# Mutating a minibinder against a trypanosomatid NTF2-related export protein

The starting design is a 63-residue minibinder that lays a helix and two strands against the NTF2-related export protein of Trypanosomatidae. All structures and binding effects here come from computation, not measurement.

Target sequence: MSEYADCTEVAKKALEFRQQFYQLLDNPERRGDIVALYAPNTPLLCEWNGHALPDTASIAAYLGGLPRTNHKVDCVDAQPLPGNERADSFLMTVHGVVTYDDEHKREFFQRFVIRKVEERYYIMNDYYRWLSEKE

Starting binder: SKEELAEKIFEKKLKRLKELYGDDDDIYGDVKSEPIKDDDDDDLTYLFLVRRGNQPWVIIIQV

Co-folded model of the target and the binder:
């Protein structure tokens, strides 16, 4: 039962983080604040649609160049990482639909590796891609 | 019903996860929780416990 309780706690953290992330991403005026969610002063393993984003500066440049987005999340999955039992680190993936400029829709997938440092959660790994196909 | 919608989304998510990890057949659902309701919200949150090998996962769906 303890592993079930750990999954419930990770689920709560994943939902909170997902809300925060997409609220910033989908608001062009606040999108720049999203950089604070990424781990500072360390190499990042981030890739968006084939574009490598190895630091917060490259993330800010890439995301700042996106048009207005609206992410509708269909589901999230989450798992605690081995050896970090108290939801201090977890993997989460997100599936949903992104709409660009209220017009162009694409299915998307995003995978985060998230680590708690002191009282804050930071993205260590971020893999985002469109799920190609279906017209 | 909201439960039927959540189950459809769960099945789609499982399919996507199996595609992501190739033909690994050891990802499977185990237990569906009762939905979680918070502060008279219209949304219900369903937790599906799944396993991949010995790794427990949770799939989280809000409807």
């Amino acid at each position: 039962m303890s592993e079930y309780a750990d999954c419930t706690e990770v689920a709560k953290k994943a939902l909170e983080f997902r809300q925060q992330f997409y609220q910033l991403l989908d608001n062009p005026e606040r999108r720049g604040d999203i950089v604070a969610l990424y781990a500072p002063n360390t190499p990042l393993l981030c890739e968006w649609n084939g574009h490598a984003l190895p630091d917060t500066a490259s993330i800010a440049a890439y995301l700042g160049g996106l048009p207005r987005t609206n992410h509708k999340v269909d589901c999230v999955d989450a798992q605690p990482l081995p050896g970090n039992e108290r939801a201090d680190s977890f993997l989460m993936t997100v599936h949903g639909v992104v709409t660009y400029d209220d017009e162009h829709k694409r299915e998307f997938f995003q995978r985060f590796v998230i680590r708690k440092v002191e009282e804050r959660y930071y993205i260590m790994n971020d893999y985002y891609r469109w799920l190609s196909e279906k017209e | 019903s909201k439960e039927e919608l959540a189950e459809k989304i769960f099945e789609k998510k499982l399919k996507r996860l199996k595609e992501l990890y190739g033909d690994d057949d050891d990802i499977y659902g185990d237990v569906k929780s009762e939905p979680i309701k918070d502060d008279d919200d219209d949304d219900l949150t369903y937790l599906f416990l799944v396993r991949r090998g010995n790794q427990p996962w949770v799939i989280i769906i809000q409807v």

The binder's third strand pairs with a target strand, with backbone hydrogen bonds from binder V58 to target A78 and from binder I60 to target V76. Those two side chains and L49, on the second strand, rest against a target helix bearing Y4, C7, A11 and L15. The binder's helix lies over target C75, D77, H95 and F109.

Each mutant is made from the incumbent, the best design so far, and compared with it.

## L49→Y

Judge the L49→Y mutant: does predicted binding drop? No, it climbs. Tyrosine keeps leucine's packing against target Y4 and C7 and adds a hydrogen bond to target T8. Binder D30 also settles against target Y4 and hydrogen-bonds to it, despite coming near the like-charged target E3. These additions probably account for the gain, and the mutant becomes the incumbent.

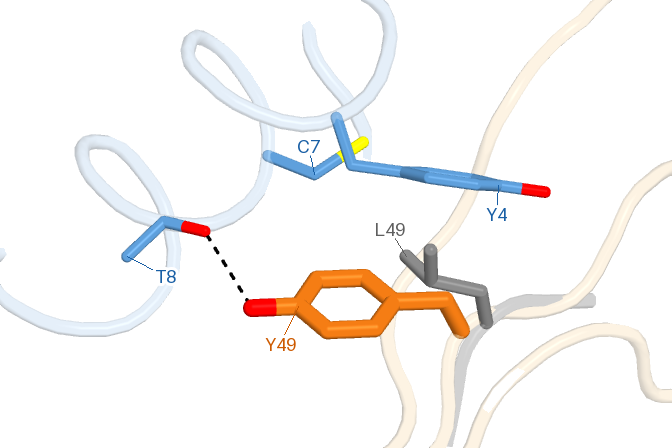
L49→Y beside target Y4, C7 and T8, with the old side chain gray, the new one orange and target residues blue. In every panel, a dashed line is a polar contact in that particular model; the text follows the consensus of the predictions, so the two can differ.

## L47→G

Does L47→G cost us anything in predicted binding? Yes, a great deal. Leucine only grazes target T8 and A11, yet with glycine the complex cannot be placed with confidence. Glycine favors strands poorly and leaves a gap, so the leucine may support the binder's own sheet. L47 stays.

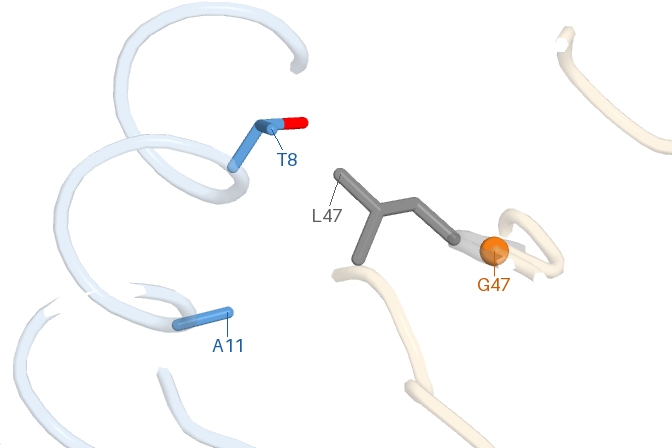
L47→G near target T8 and A11.

## K13→N + R51→K + I59→T

Does K13→N + R51→K + I59→T leave predicted binding intact? Yes, and it improves it. Binder N13 gives up lysine's salt bridge to target D77 and its contacts with target T93 and H95, but hydrogen-bonds to D77 and still touches target C75. Binder K51 preserves the salt bridge to target E3 and adds packing on target Y4. Binder T59 hydrogen-bonds to D77, which isoleucine only brushed.

Small polar groups may suit this aspartate, but no single mutation can be credited. All three are carried forward.

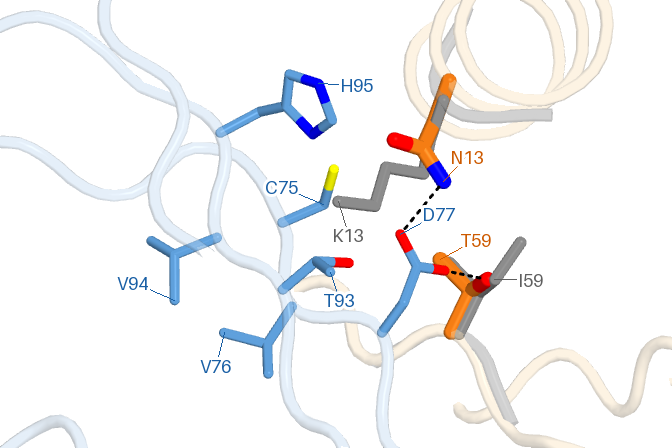
K13→N and I59→T with target C75, D77, T93 and H95.

## Y49→S

Does the Y49→S mutant retain less predicted affinity than the incumbent? Yes, it retains less. Serine has a hydroxyl but apparently lacks the reach: the contacts with target C7 and T8 vanish, and target Y4 is scarcely touched. Binder D30 also lets go of Y4. The tyrosine stays.

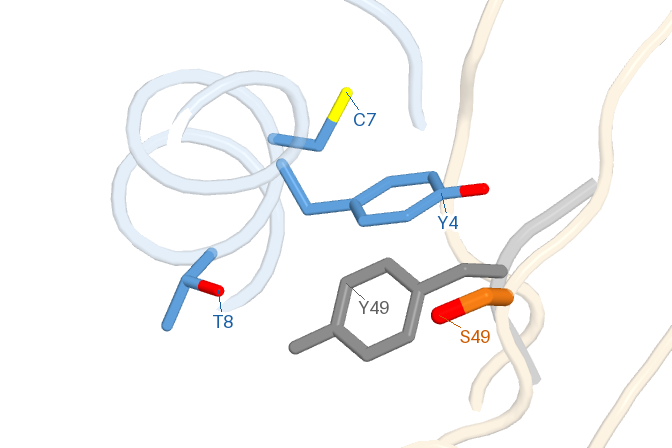
Y49→S with target Y4, C7 and T8.

## L20→K

Does the L20→K mutant lose or gain predicted affinity? It gains. In the incumbent, this helix leucine no longer has a steady target contact, and lysine merely skims target F109. The contacts do not explain the gain, though lysine generally tolerates solvent better than leucine. K20 joins the incumbent.

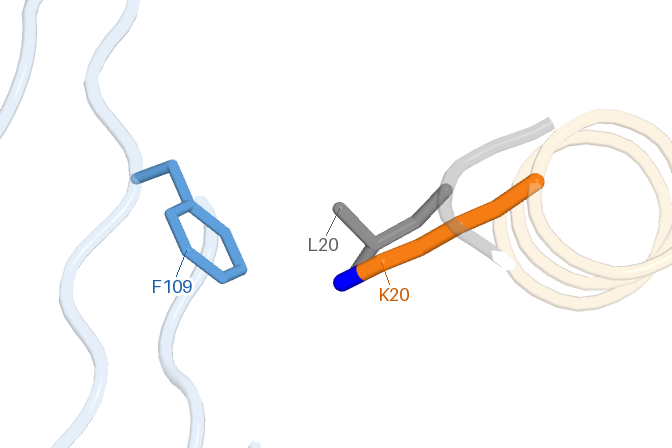
L20→K near target F109.

## L17→F

Judge L17→F: does modelled binding drop? Yes, it drops. Leucine lightly touches target D77, while phenylalanine finds no lasting partner. Binder T45 and V58 gain packing on the target helix, but binder W57 loses a hydrogen bond to D77. The ring may disturb its neighbors, and it is not kept.

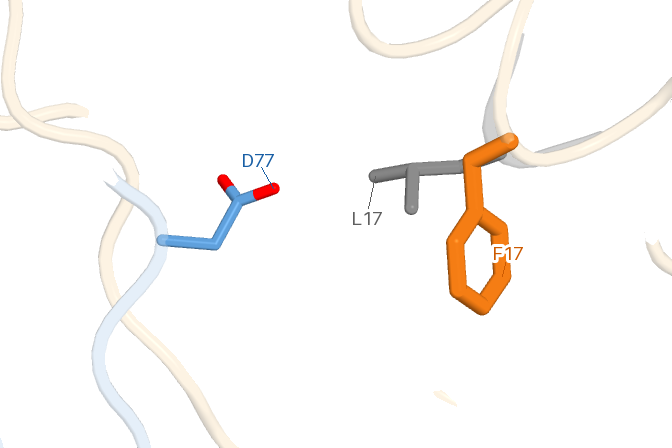
L17→F near target D77.

## Y49→E

Is there a predicted cost to Y49→E? Yes, binding weakens. Glutamate still lies against target Y4, but the hydrogen bond to target T8 goes, as does binder D30's hold on Y4. New contacts elsewhere, including a salt bridge from binder K12 to target E107, do not compensate. Of the residues tried here, only tyrosine both packs and bonds to T8, which is probably why it keeps its place.

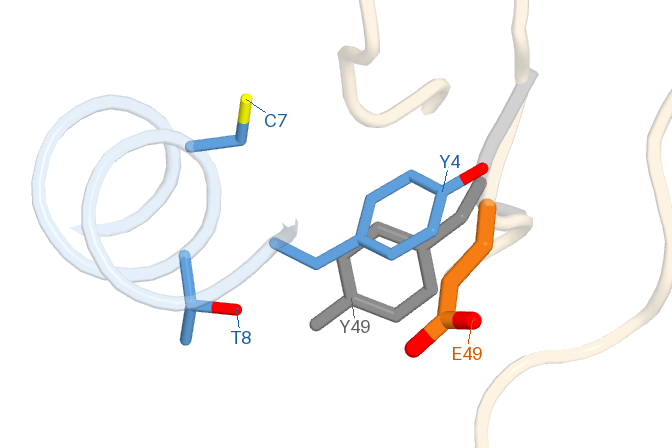
Y49→E with target Y4, C7 and T8.

## T59→M

Does T59→M leave computed binding intact? No, it impairs it severely. Methionine lies against target C75 and D77 but cannot replace threonine's hydrogen bond to D77. Binder N13 and W57 lose their bonds to that aspartate too, and binder K20 ends up near the like-charged target R111. Crowding a carboxylate while removing its partners is the likely cause, and T59 stays.

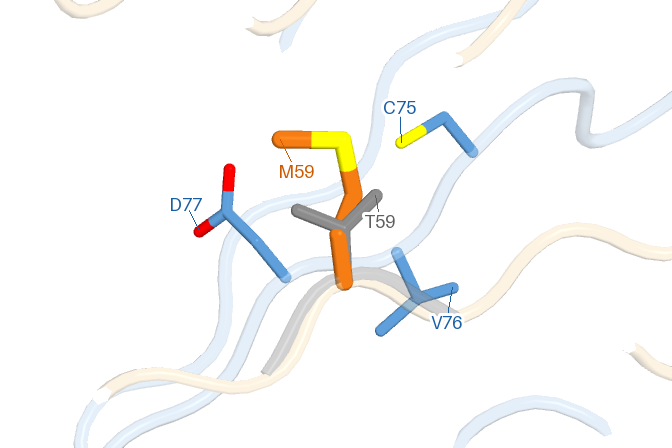
T59→M with target C75, V76 and D77.

## R16→N

Is the R16→N mutant expected to retain less affinity? Yes, it retains less. Arginine extends from the binder's helix to pack against target H95 and hydrogen-bond to it. Asparagine, seemingly too short, makes no stable contact, and binder Q55 also loses its hydrogen bond to target Q79. The incumbent is unchanged.

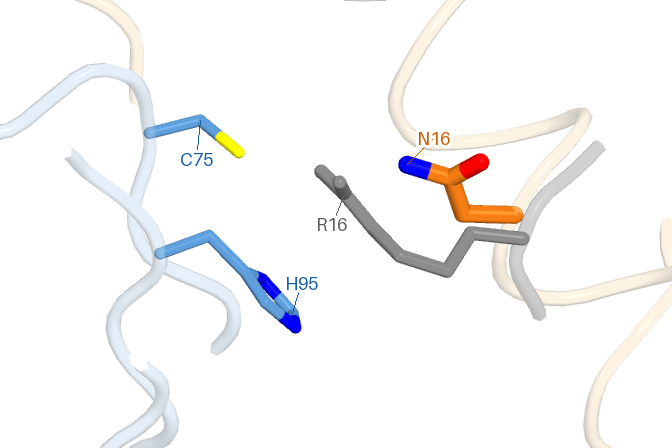
R16→N with target C75 and H95.

## V50→Y

Does V50→Y bring a predicted loss or gain of affinity? A gain. Valine just grazes target Y4, whereas tyrosine reaches target D77 with a hydrogen bond. Binder W57 trades its own bond to D77 for packing on target A78 and L91, and binder V58 gains contact with target A11. These gains appear to outweigh the lost contacts of binder Q55 with target Q79 and binder I60 with target L15. This mutant is the new incumbent.

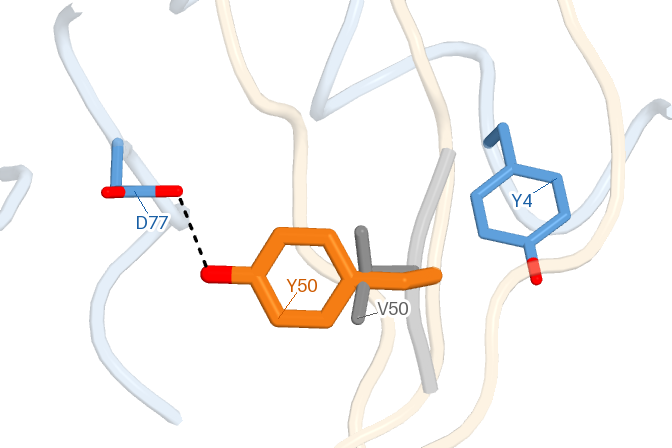
V50→Y with target Y4 and D77.

## P56→R

Judge P56→R: does predicted binding fall? No, it holds about steady. Proline rests on target Y4 and C7. Arginine gives up C7, keeps Y4 and engages target E3 through a salt bridge and a hydrogen bond to its backbone. The exchange looks roughly even, perhaps because binder K51 already pairs with E3. P56 stays.

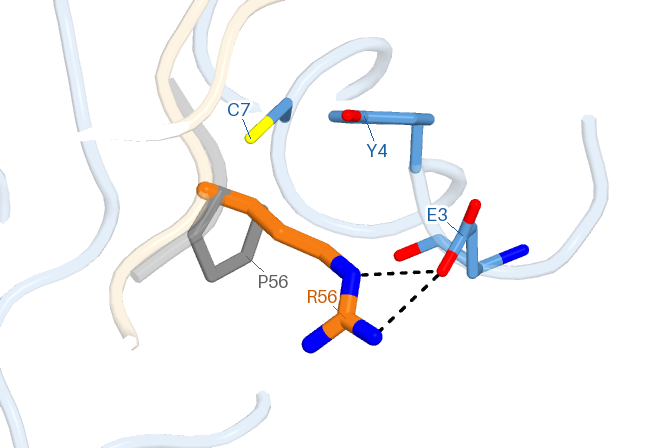
P56→R with target E3, Y4 and C7.

## K32→N

Does K32→N cost us any computed binding? Yes, it does. Neither residue holds a steady target contact from this spot on the binder's first strand, so the contacts offer no explanation. Asparagine's weaker preference for strands is one possibility. K32 is retained.

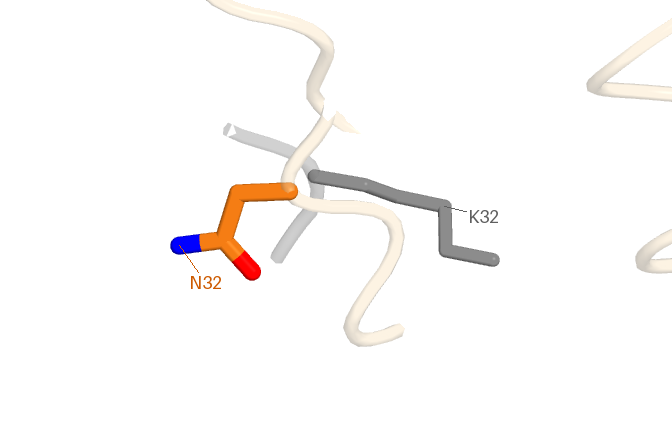
K32→N, with no target residue close enough to draw.

## Y50→L

Does Y50→L leave modelled binding intact? No, it impairs it. Like the earlier valine, leucine only brushes target Y4 and offers target D77 no hydrogen bond. Binder I60 regains target L15, but binder W57 comes off target A78 and L91. This largely reverses tyrosine's effects, suggesting that hydrophobic bulk alone is not enough. Y50 stays.

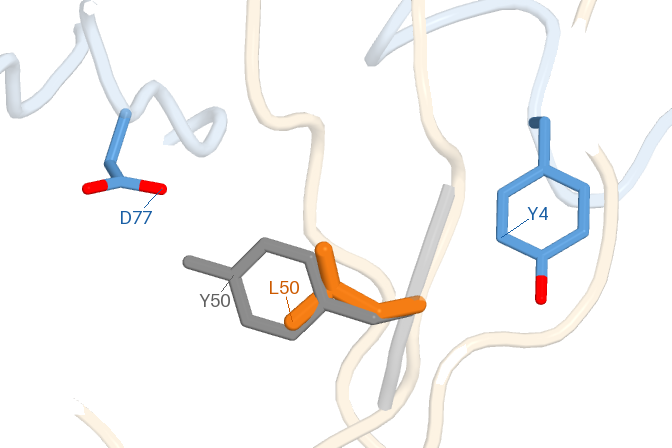
Y50→L with target Y4 and D77.

## V58→L

Does the V58→L mutant retain less predicted affinity than the incumbent? Yes, far less. Valine fits among target C7, A11 and A78. Leucine keeps the backbone hydrogen bond to A78 and still touches C7 and A11, but no longer packs on A78. That change seems small for so large a drop; the compact, β-branched valine may better suit a tight space beside the paired strands. It is retained.

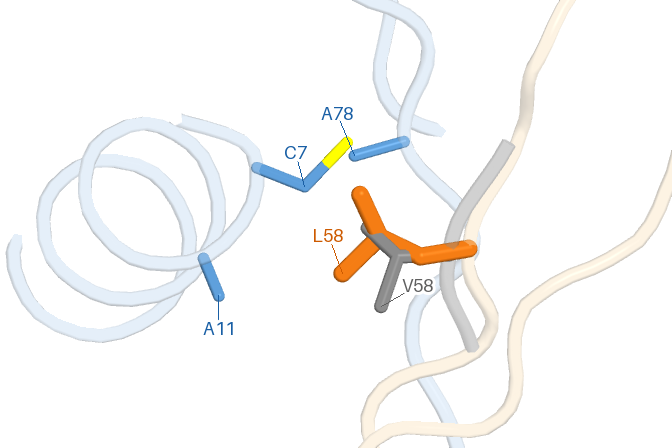
V58→L with target C7, A11 and A78.

## L17→R + L47→N + I61→V

Does L17→R + L47→N + I61→V lose or gain predicted affinity? It loses heavily. Binder R17 forms a salt bridge with target D77, and binder R16 gains one with target D74. However, binder N47 and V61 only graze target A11 and C75, respectively, where leucine and isoleucine packed, and binder D30 leaves target Y4. Lost packing may outweigh the new charge pairs, though the blame cannot be assigned to one mutation. None is kept.

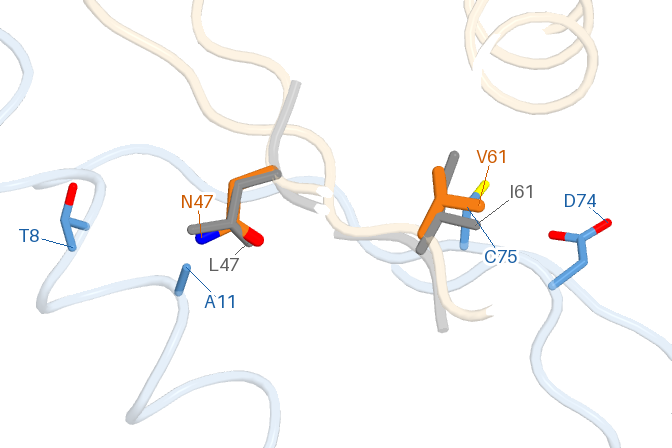
I61→V and L47→N with target T8, A11, D74 and C75.

## Q55→E

Judge Q55→E: is binding predicted to drop? No, it stays about level. Glutamate hydrogen-bonds to target Q79, which glutamine now hardly reaches. A bond that competes with water may be worth little, and the incumbent stands.

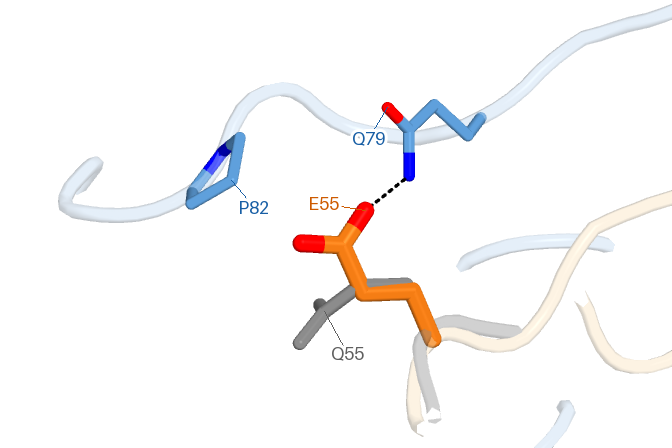
Q55→E with target Q79 and P82.

## What this target wants from a binder

The best design carries K13→N + L20→K + L49→Y + V50→Y + R51→K + I59→T. It is predicted to bind far better than the start, with a confidently modelled interface.

Final binder: SKEELAEKIFEKNLKRLKEKYGDDDDIYGDVKSEPIKDDDDDDLTYLFYYKRGNQPWVTIIQV

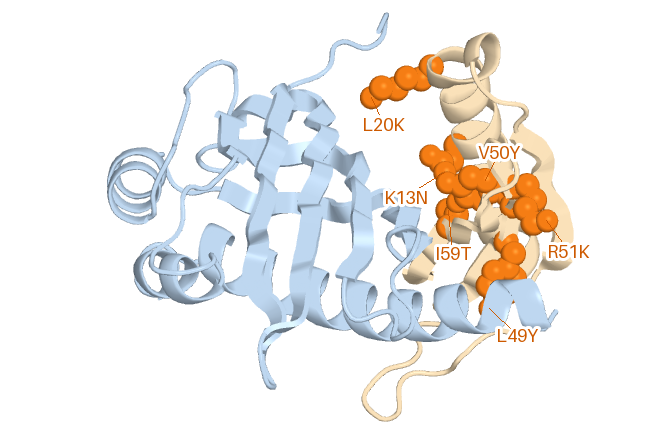
The final complex, with the target pale blue, the binder pale orange and side chains that differ from the start as orange spheres.

The predictions favor a binder strand paired with target V76 and A78, with a compact valine at binder position 58 and hydrophobic packing from W57, I60 and I61. Against the target helix, they favor leucine at binder position 47 and tyrosine at 49, where it packs on target Y4 and bonds to target T8.

Around target D77, they favor neutral hydrogen-bond donors: binder Y50 and T59, along with N13, which was never tested alone. Binder position 16 does better with arginine's reach to target H95, and lysines are preferred at binder positions 20 and 32 for reasons the contacts leave unclear.

They disfavor glycine at binder position 47, methionine at 59 and leucine at 58 most strongly among single mutations, followed by phenylalanine at 17 and the replacements tried for either tyrosine. Extra polar contacts from binder positions 55 and 56 bring no clear predicted benefit.